Antibody Fv variants against bacterial RNA polymerase subunit sigma-70

The target was bacterial RNA polymerase subunit sigma-70, represented by this sequence: MPRSQYIREQKQRREEIRAYHDDQDHTWPETARHYGTTESNVKQLAYRARKERAREAEEAAKGPTLFDIDLDEVS

The starting Fv, numbered sequentially along each chain, was: VH: EVQLVQSGAEVKKPGESLRISCKGSGYSFTSDWISWVRQMPGKGLEWMGRIDPSDSDTNYSPSFQGHVTLSADKSISTAYLQWSSLKASDTAIYYCARPGDWLSIGFDSWGQGTLVTVSS VL: DIQMTQSPSSLSASVGDRVTITCRASQSVFYDLNWYQQKPGKAPKLLIYADFILQSGVPSRFSGRLSGTDFTLTISSLQPEDFATYYCQQTDFDPTTFGQGTKVEIK

Predicted structure:
Amino acid sequence: MPRSQYIREQKQRREEIRAYHDDQDHTWPETARHYGTTESNVKQLAYRARKERAREAEEAAKGPTLFDIDLDEVS
Amino acid sequence: EVQLVQSGAEVKKPGESLRISCKGSGYSFTSDWISWVRQMPGKGLEWMGRIDPSDSDTNYSPSFQGHVTLSADKSISTAYLQWSSLKASDTAIYYCARPGDWLSIGFDSWGQGTLVTVSS
Amino acid sequence: DIQMTQSPSSLSASVGDRVTITCRASQSVFYDLNWYQQKPGKAPKLLIYADFILQSGVPSRFSGRLSGTDFTLTISSLQPEDFATYYCQQTDFDPTTFGQGTKVEIK
């Protein structure tokens, strides 16, 4: 799988976990059970998603530039 | 520039209490977690736990649960690592570290370390 | 907990050598590995995050690669400032765990 596709898929997965807790009002125990992992893990994935959203909001405020890096071709 | 500045070295005796600090600057302190990492003399790095300064939510490594307390005072942008009763085995360098804003929560900012020496 | 095992524990190399350090996880992890450099008396410095991405200001002679369950850090041409101890870290699962370290020494 190309690195850029992997990165996008993991970003989407983290955002789904964040939304399940933050937007759909599920508790951390419920979120952990739903995704088959620990509360500590879903908290860290949601945290990463919040940071990614903040970065995207900052980039959008500067103007239209989204950067798609093909990490499999850089090395 | 993000900076994490830790309190100075400590020399303590077994059974004494201790609280060391990590002051963050150059970023919004409550927007990022603070982790604590132990390095025993001549040994590698061990993650102890983390705190979210915005609400003081903590998550400890199982190896450190019940042995230390993490806290934060967001009004002065400071996180704390605390022992109620030090042991000689607590002799180590303790780092605070901040995860970056990227795909992985790699620690892109580190404090300078606080040497804690516990001996009779 | 996921154990991270680095190999070798130490190595001796000359300036200009290609150096490879391997980090193996005790169970499957999914592309959330970081590499750190630590010099004596200093805090660790992040080199690589998300397996492959160079931290800002890190020279391009450093690279990361995943092959099966083996994560590798490569220094393509060792420089005098690269003599240090290197740690891997997995951040897929809490608790996050570090490898035991690899000391790179001058030959």

All structures and binding effects described here were computed predictions, and none was measured.

The first variant changed heavy-chain P to D at position 99, and its predicted affinity came out far behind that of the reference, meaning the best design so far, here the starting Fv. P99, in CDR-H3, had rested against target Y47. The variant could not be placed reliably on the target, but replacing a rigid, nonpolar ring with a carboxylate plausibly cost both that packing and the shape of the loop.

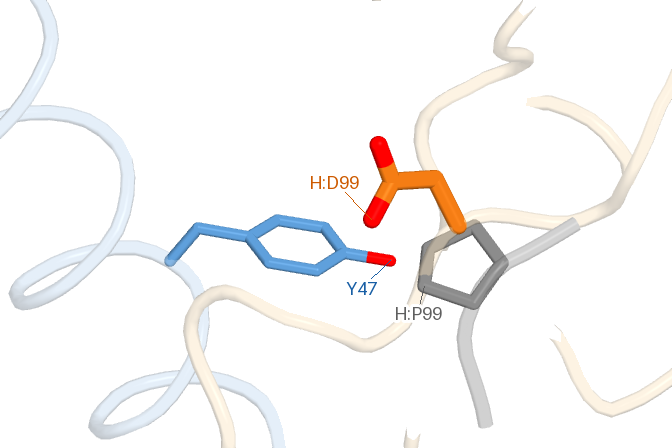
Heavy-chain P to D at position 99 beside target Y47, overlaid on the earlier pose, with the old side chain gray, the new one orange and target residues blue. Throughout, dashed lines are the polar contacts of just the one model drawn; only those that persist from model to model count as bonds in the text.

Heavy-chain S to E at position 104 was predicted to bind more loosely than the reference. S104, also in CDR-H3, had only grazed target R48. Glutamate might seem a natural partner for that arginine, but no dependable pose emerged to show a pairing. The loop may have lacked room for a longer, charged side chain.

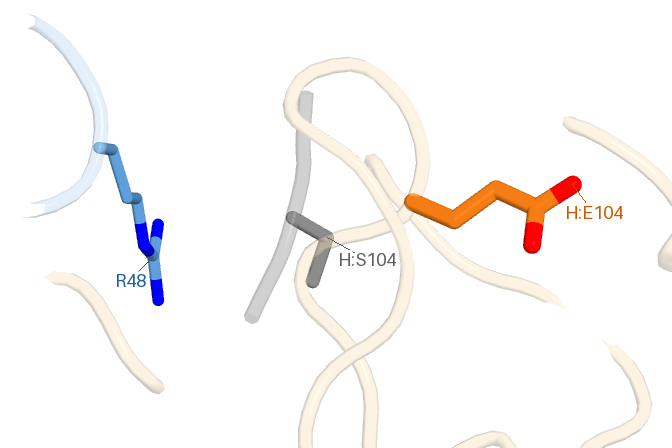
Heavy-chain S to E at position 104, with target R48.

With heavy-chain D to G at position 57 and I to D at position 105, predicted affinity declined sharply. D57 in CDR-H2 had formed a salt bridge with target K43, while I105 in CDR-H3 had packed against Q44 and R48. The variant's placement was uncertain. Removing a charge partner or making a hydrophobic contact acidic could each have hurt, and their effects could not be separated.

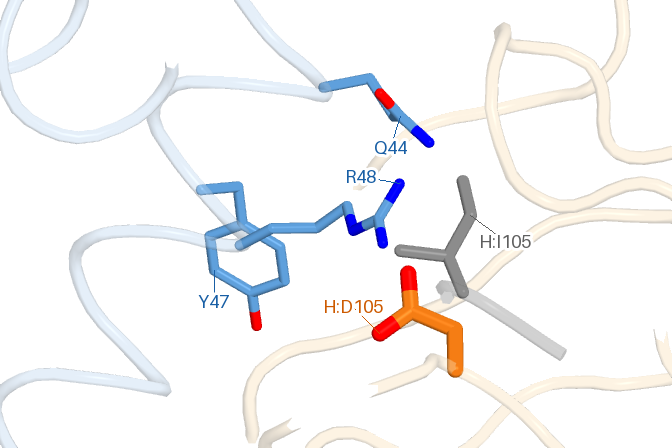
Heavy-chain I to D at position 105, with target Q44, Y47 and R48.

The variant with heavy-chain L to K at position 103 was predicted to bind about as strongly as the reference. L103 had hydrogen-bonded to target R48 through its backbone, whereas K103 made no consistent contact. Elsewhere, light-chain D51 settled against target R3 and heavy-chain S31 lost its backbone bond to K51. The leucine side chain appeared replaceable, but the substitution was not kept.

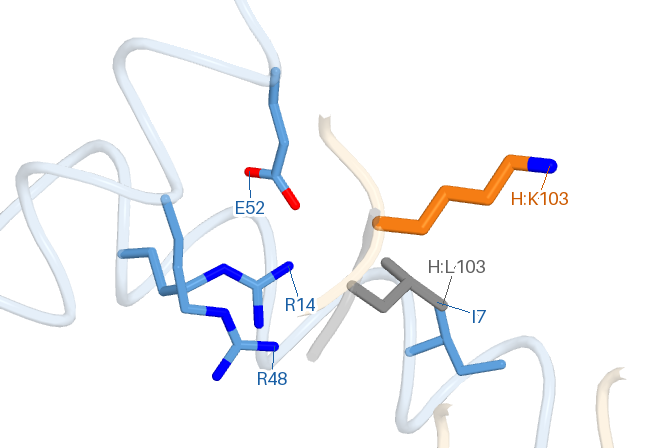
Heavy-chain L to K at position 103, with target I7, R14, R48 and E52.

Light-chain I to R at position 53, together with F to Y at position 93, came out about even with the reference in predicted affinity. Position 53 in CDR-L2 had no lasting target contact with either side chain, and both aromatics at position 93 in CDR-L3 only brushed target N41 and Q44. Neither the charge nor the hydroxyl found a partner, and the starting Fv remained the reference.

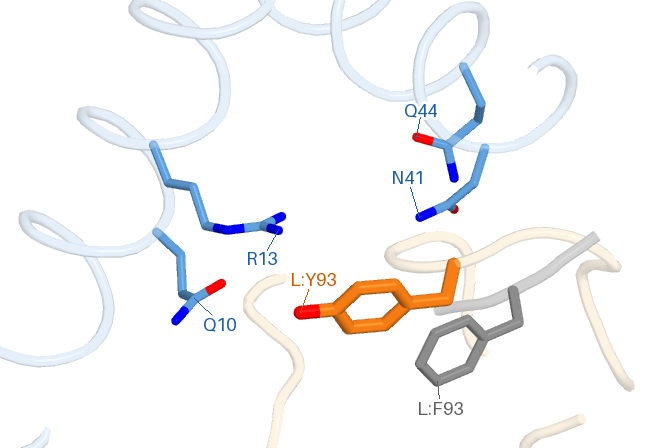
Light-chain F to Y at position 93, with target Q10, R13, N41 and Q44.

Light-chain F to D at position 52 was predicted to bind more tightly than the reference. F52 in CDR-L2 had lain against target R3, and D52 formed a salt bridge with it, suggesting that this arginine was better served by an opposite charge than by a ring. On the heavy chain, W102 gained packing against target R48, S31 lost its backbone bond to K51, and R98 came close to that like-charged lysine. This variant became the reference.

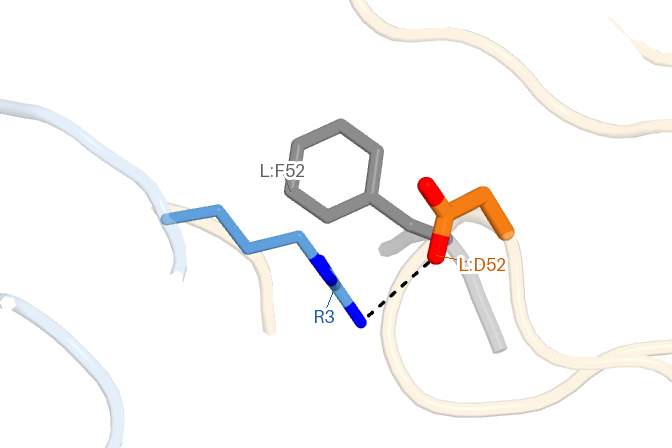
Light-chain F to D at position 52, with target R3.

For light-chain F to G at position 30, predicted affinity improved. F30 in CDR-L1 had packed against target Y6, which glycine scarcely reached. Heavy-chain R98 no longer sat close to target K51, but heavy-chain D32 lost its hydrogen bond to Y47 and light-chain D51 lost a salt bridge with R3. These contacts did not clearly explain the gain, although relief of charge repulsion or a freer loop backbone may have helped. G30 was carried forward alongside D52.

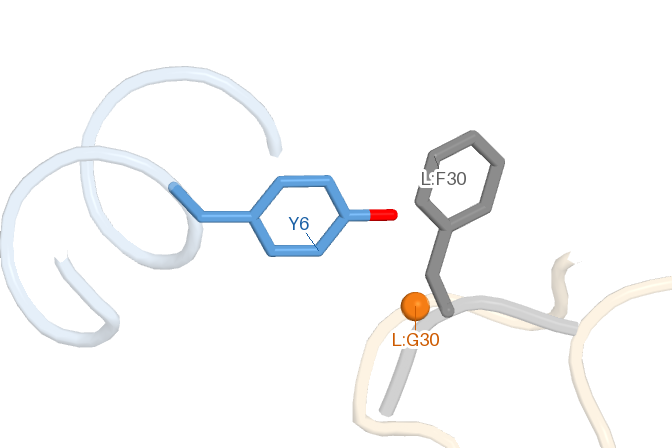
Light-chain F to G at position 30, with target Y6.

The variant combining heavy-chain R to L at position 50 with L to G at position 103 was predicted to bind far less strongly than the reference, and it had no trustworthy pose. R50 in CDR-H2 had hydrogen-bonded to the side chain and backbone of target S40, which a leucine side chain cannot do. L103 had made the backbone bond to R48. Its earlier tolerance of lysine cast some suspicion on the loss of R50, but glycine could equally have loosened CDR-H3.

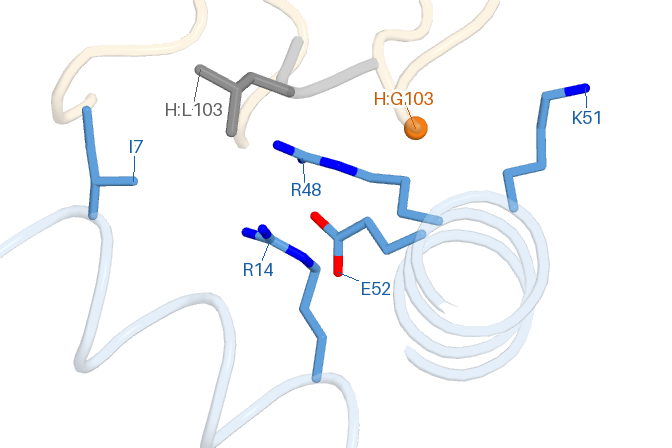
Heavy-chain L to G at position 103, overlaid on the earlier pose, with target I7, R14, R48, K51 and E52.

Light-chain D to K at position 32 fell behind the reference in predicted affinity. D32 in CDR-L1 had formed a salt bridge with target R48. K32 still packed against that residue but put a positive charge near both R48 and R14, probably turning attraction into repulsion. Light-chain T91 exchanged its backbone bond to target Q44 for a hydrogen bond to R48, and at Y47 a bond from heavy-chain D32 replaced one from the heavy-chain W33 backbone.

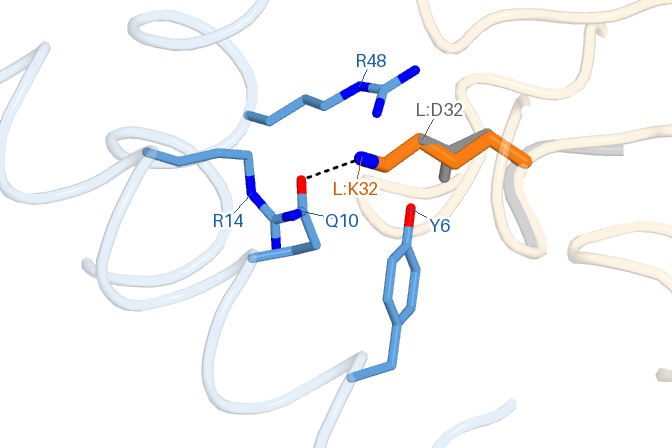
Light-chain D to K at position 32, with target Y6, Q10, R14 and R48.

Light-chain G to K at position 30, with Y to Q at position 31, was predicted to bind much more loosely than the reference. K30 packed against target Y6, which glycine had hardly touched. Y31 had covered R3 and Y6, whereas Q31 met Y6 and I7 and left R3. Losing the ring and adding a positive charge near this basic part of the target were both plausible causes.

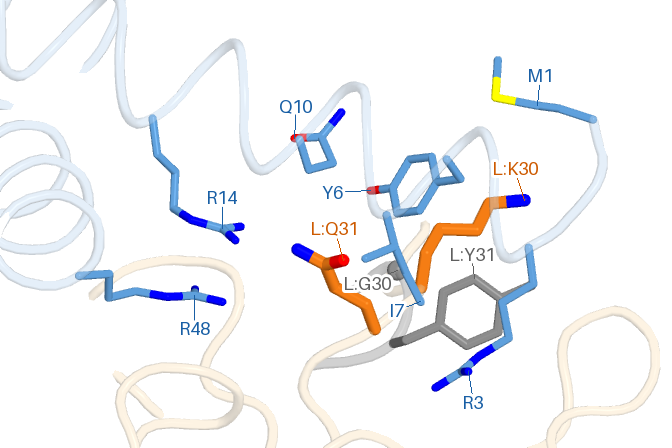
Light-chain G to K at position 30 and Y to Q at position 31, with nearby target residues including R3, Y6 and I7.

With heavy-chain N to Y at position 59 and W to M at position 102, predicted affinity improved. Y59 in CDR-H2 packed against target S40 as asparagine had, perhaps more fully with its broad ring. M102 gave up the tryptophan's contact with R55 and found no stable replacement, while heavy-chain R50 kept its bond only to the backbone of S40. The contacts offered no clear reason for the gain, and neither substitution could be credited alone. Both entered the reference.

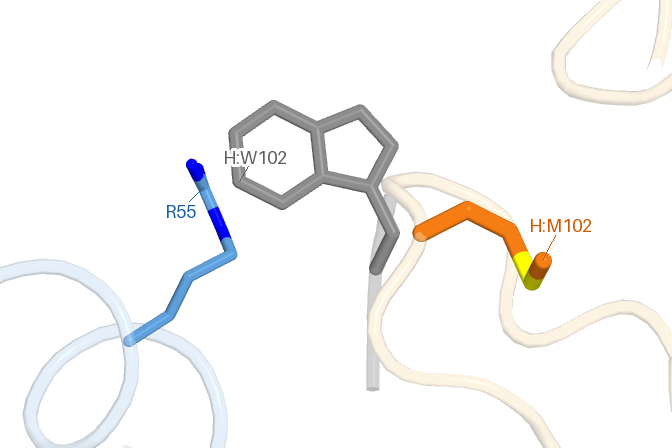
Heavy-chain W to M at position 102, with target R55.

The variant with light-chain Y to K at position 31 was predicted to bind far less strongly than the reference. Lysine still lay against target Y6, but the tyrosine's packing on R3 gave way to a close approach of like charges. This single substitution showed that the position mattered. Taken with the glutamine variant, it suggested a need for a ring spanning R3 and Y6, with repulsion probably an added penalty here.

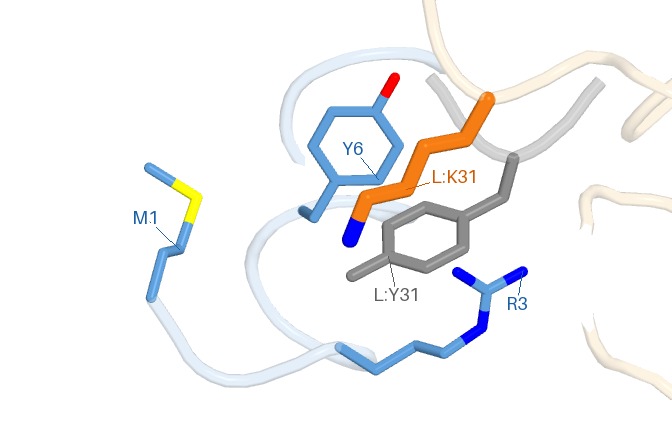
Light-chain Y to K at position 31, with target M1, R3 and Y6.

Light-chain T to N at position 91, with D to Y at position 92, trailed the reference in predicted affinity. T91 in CDR-L3 had made a backbone hydrogen bond to target Q44, but N91 only skimmed Q44 and R48. Y92 lightly touched Y6 and Q10 as well as Q44, which aspartate had also grazed. New bonds from the heavy-chain G100 backbone to target K51 and from light-chain D94 to Q44 apparently did not compensate for the changed fit.

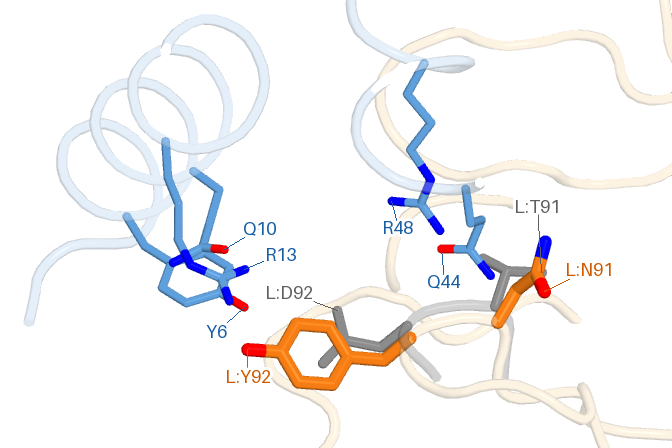
Light-chain T to N at position 91 and D to Y at position 92, with target Y6, Q10, R13, Q44 and R48.

Heavy-chain S to R at position 31 was practically indistinguishable from the reference in predicted binding. S31 in CDR-H1 had made glancing contact with target Y47 and K51. Arginine reached Y47, A54 and E58 just as lightly and formed no salt bridge with the glutamate. The position appeared peripheral, and serine was retained.

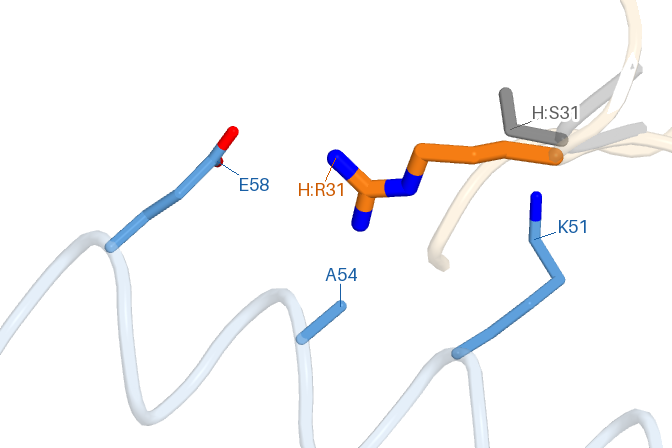
Heavy-chain S to R at position 31, with target K51, A54 and E58.

For light-chain Y to N at position 31 combined with T to E at position 91, predicted affinity dropped steeply. The substitutions replaced the ring lying on target R3 and Y6 and the residue whose backbone bonded to Q44. No reliable pose was obtained. The outcome fitted the other losses of Y31, although E91 may have contributed.

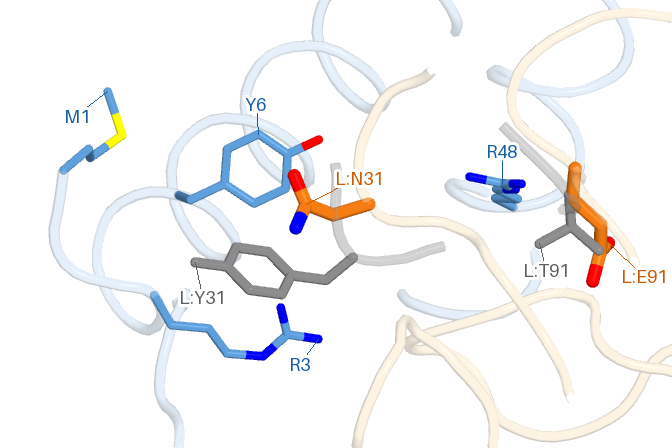
Light-chain Y to N at position 31 and T to E at position 91, with target M1, R3, Y6 and R48.

The variant with heavy-chain W to I at position 33 was predicted to bind much more weakly than the reference. W33 in CDR-H1 had spread across target K43, Q44 and Y47, while isoleucine kept only the packing and backbone bond at Y47. Heavy-chain I105 and light-chain T91 also lost their contacts with Q44, though heavy-chain D32 regained its bond to Y47. Hydrophobicity alone seemed insufficient, and the breadth of the indole probably helped seat both chains on this helix.

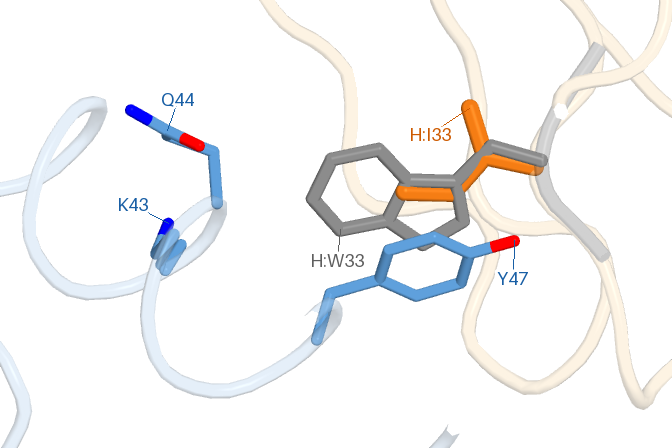
Heavy-chain W to I at position 33, with target K43, Q44 and Y47.

Heavy-chain M to P at position 102, with light-chain D to M at position 92, came out ahead of the reference in predicted affinity. Where M102 had lacked a regular contact, proline nestled against target R48, K51 and E52. Light-chain M92 lightly touched Y6, N41, Q44 and R48, where aspartate had brushed only Q44. Heavy-chain D101 gained a salt bridge with target R55, heavy-chain D32 a hydrogen bond to Y47, and light-chain T91 a backbone bond to R48. Proline may have held CDR-H3 in a better-fitting shape, but it was not tested alone. Both substitutions were carried forward.

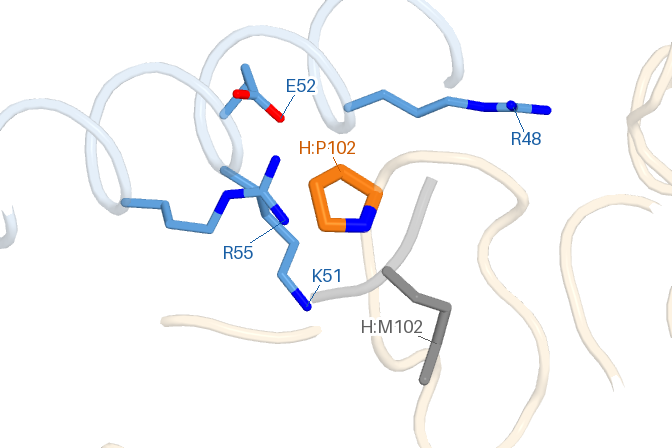
Heavy-chain M to P at position 102, with the earlier binder overlaid on the new pose, beside target R48, K51, E52 and R55.

Light-chain D to A at position 51, with M to Q at position 92, was predicted to bind about as tightly as the reference. Alanine lost the aspartate's faint contact with target R3, and glutamine grazed N41, Q44 and R48 much as methionine had. Light-chain Y31 gained packing on target I7, while light-chain A50 lost a backbone bond to R3. Neither replaced side chain appeared essential, and the reference stood.

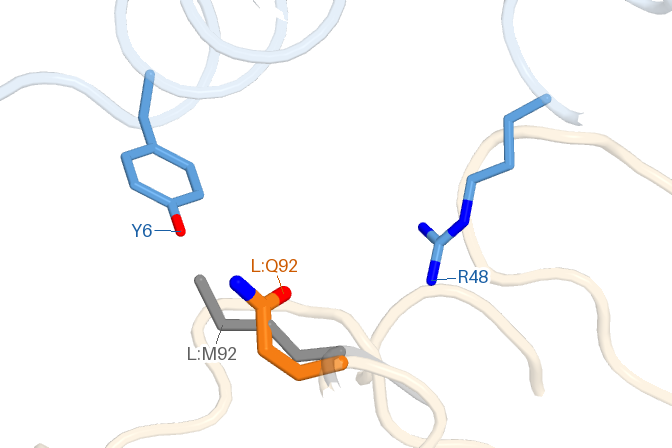
Light-chain M to Q at position 92, with target Y6 and R48.

The best design overall carried heavy-chain Y59 and P102 with light-chain G30, D52 and M92. It had a confidently modelled interface and was predicted to bind far more strongly than the starting Fv.

Its sequence was: VH: EVQLVQSGAEVKKPGESLRISCKGSGYSFTSDWISWVRQMPGKGLEWMGRIDPSDSDTYYSPSFQGHVTLSADKSISTAYLQWSSLKASDTAIYYCARPGDPLSIGFDSWGQGTLVTVSS VL: DIQMTQSPSSLSASVGDRVTITCRASQSVGYDLNWYQQKPGKAPKLLIYADDILQSGVPSRFSGRLSGTDFTLTISSLQPEDFATYYCQQTMFDPTTFGQGTKVEIK

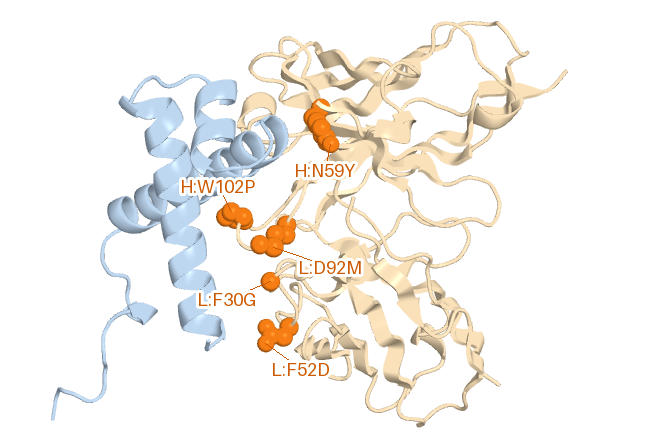
The whole final complex, with the target pale blue, the binder pale orange and side chains that differ from the start as orange spheres.

The predictions favored broad rings against the target's helices. The clearest cases were heavy-chain W33 across target K43, Q44 and Y47, and light-chain Y31 across R3 and Y6. Compact nonpolar side chains in CDR-H3 filled out the interface, with P99 on target Y47, I105 on Q44 and R48, and P102 against R48, K51 and E52, although the last two were changed only in combinations.

They also favored acids placed directly opposite the target's basic residues. Single substitutions supported light-chain D52 for target R3 and light-chain D32 for R48. The final model also paired heavy-chain D57 with target K43, D32 with K51 and D101 with R55. The polar patch of target S40, N41 and Q44 took hydrogen bonds from heavy-chain R50 and light-chain T91 and D94, with heavy-chain Y59 packed against S40.

The predictions argued against lysine at light-chain 31 or 32, against smaller replacements for the two main rings, and against acids at heavy-chain 99 or 104, despite the target's many positive charges. Light-chain 30 did better as glycine than as phenylalanine. Heavy-chain 31 and 103 and light-chain 51, 53, 92 and 93 each accepted a change with little predicted effect, making them the likeliest places to tolerate further variation.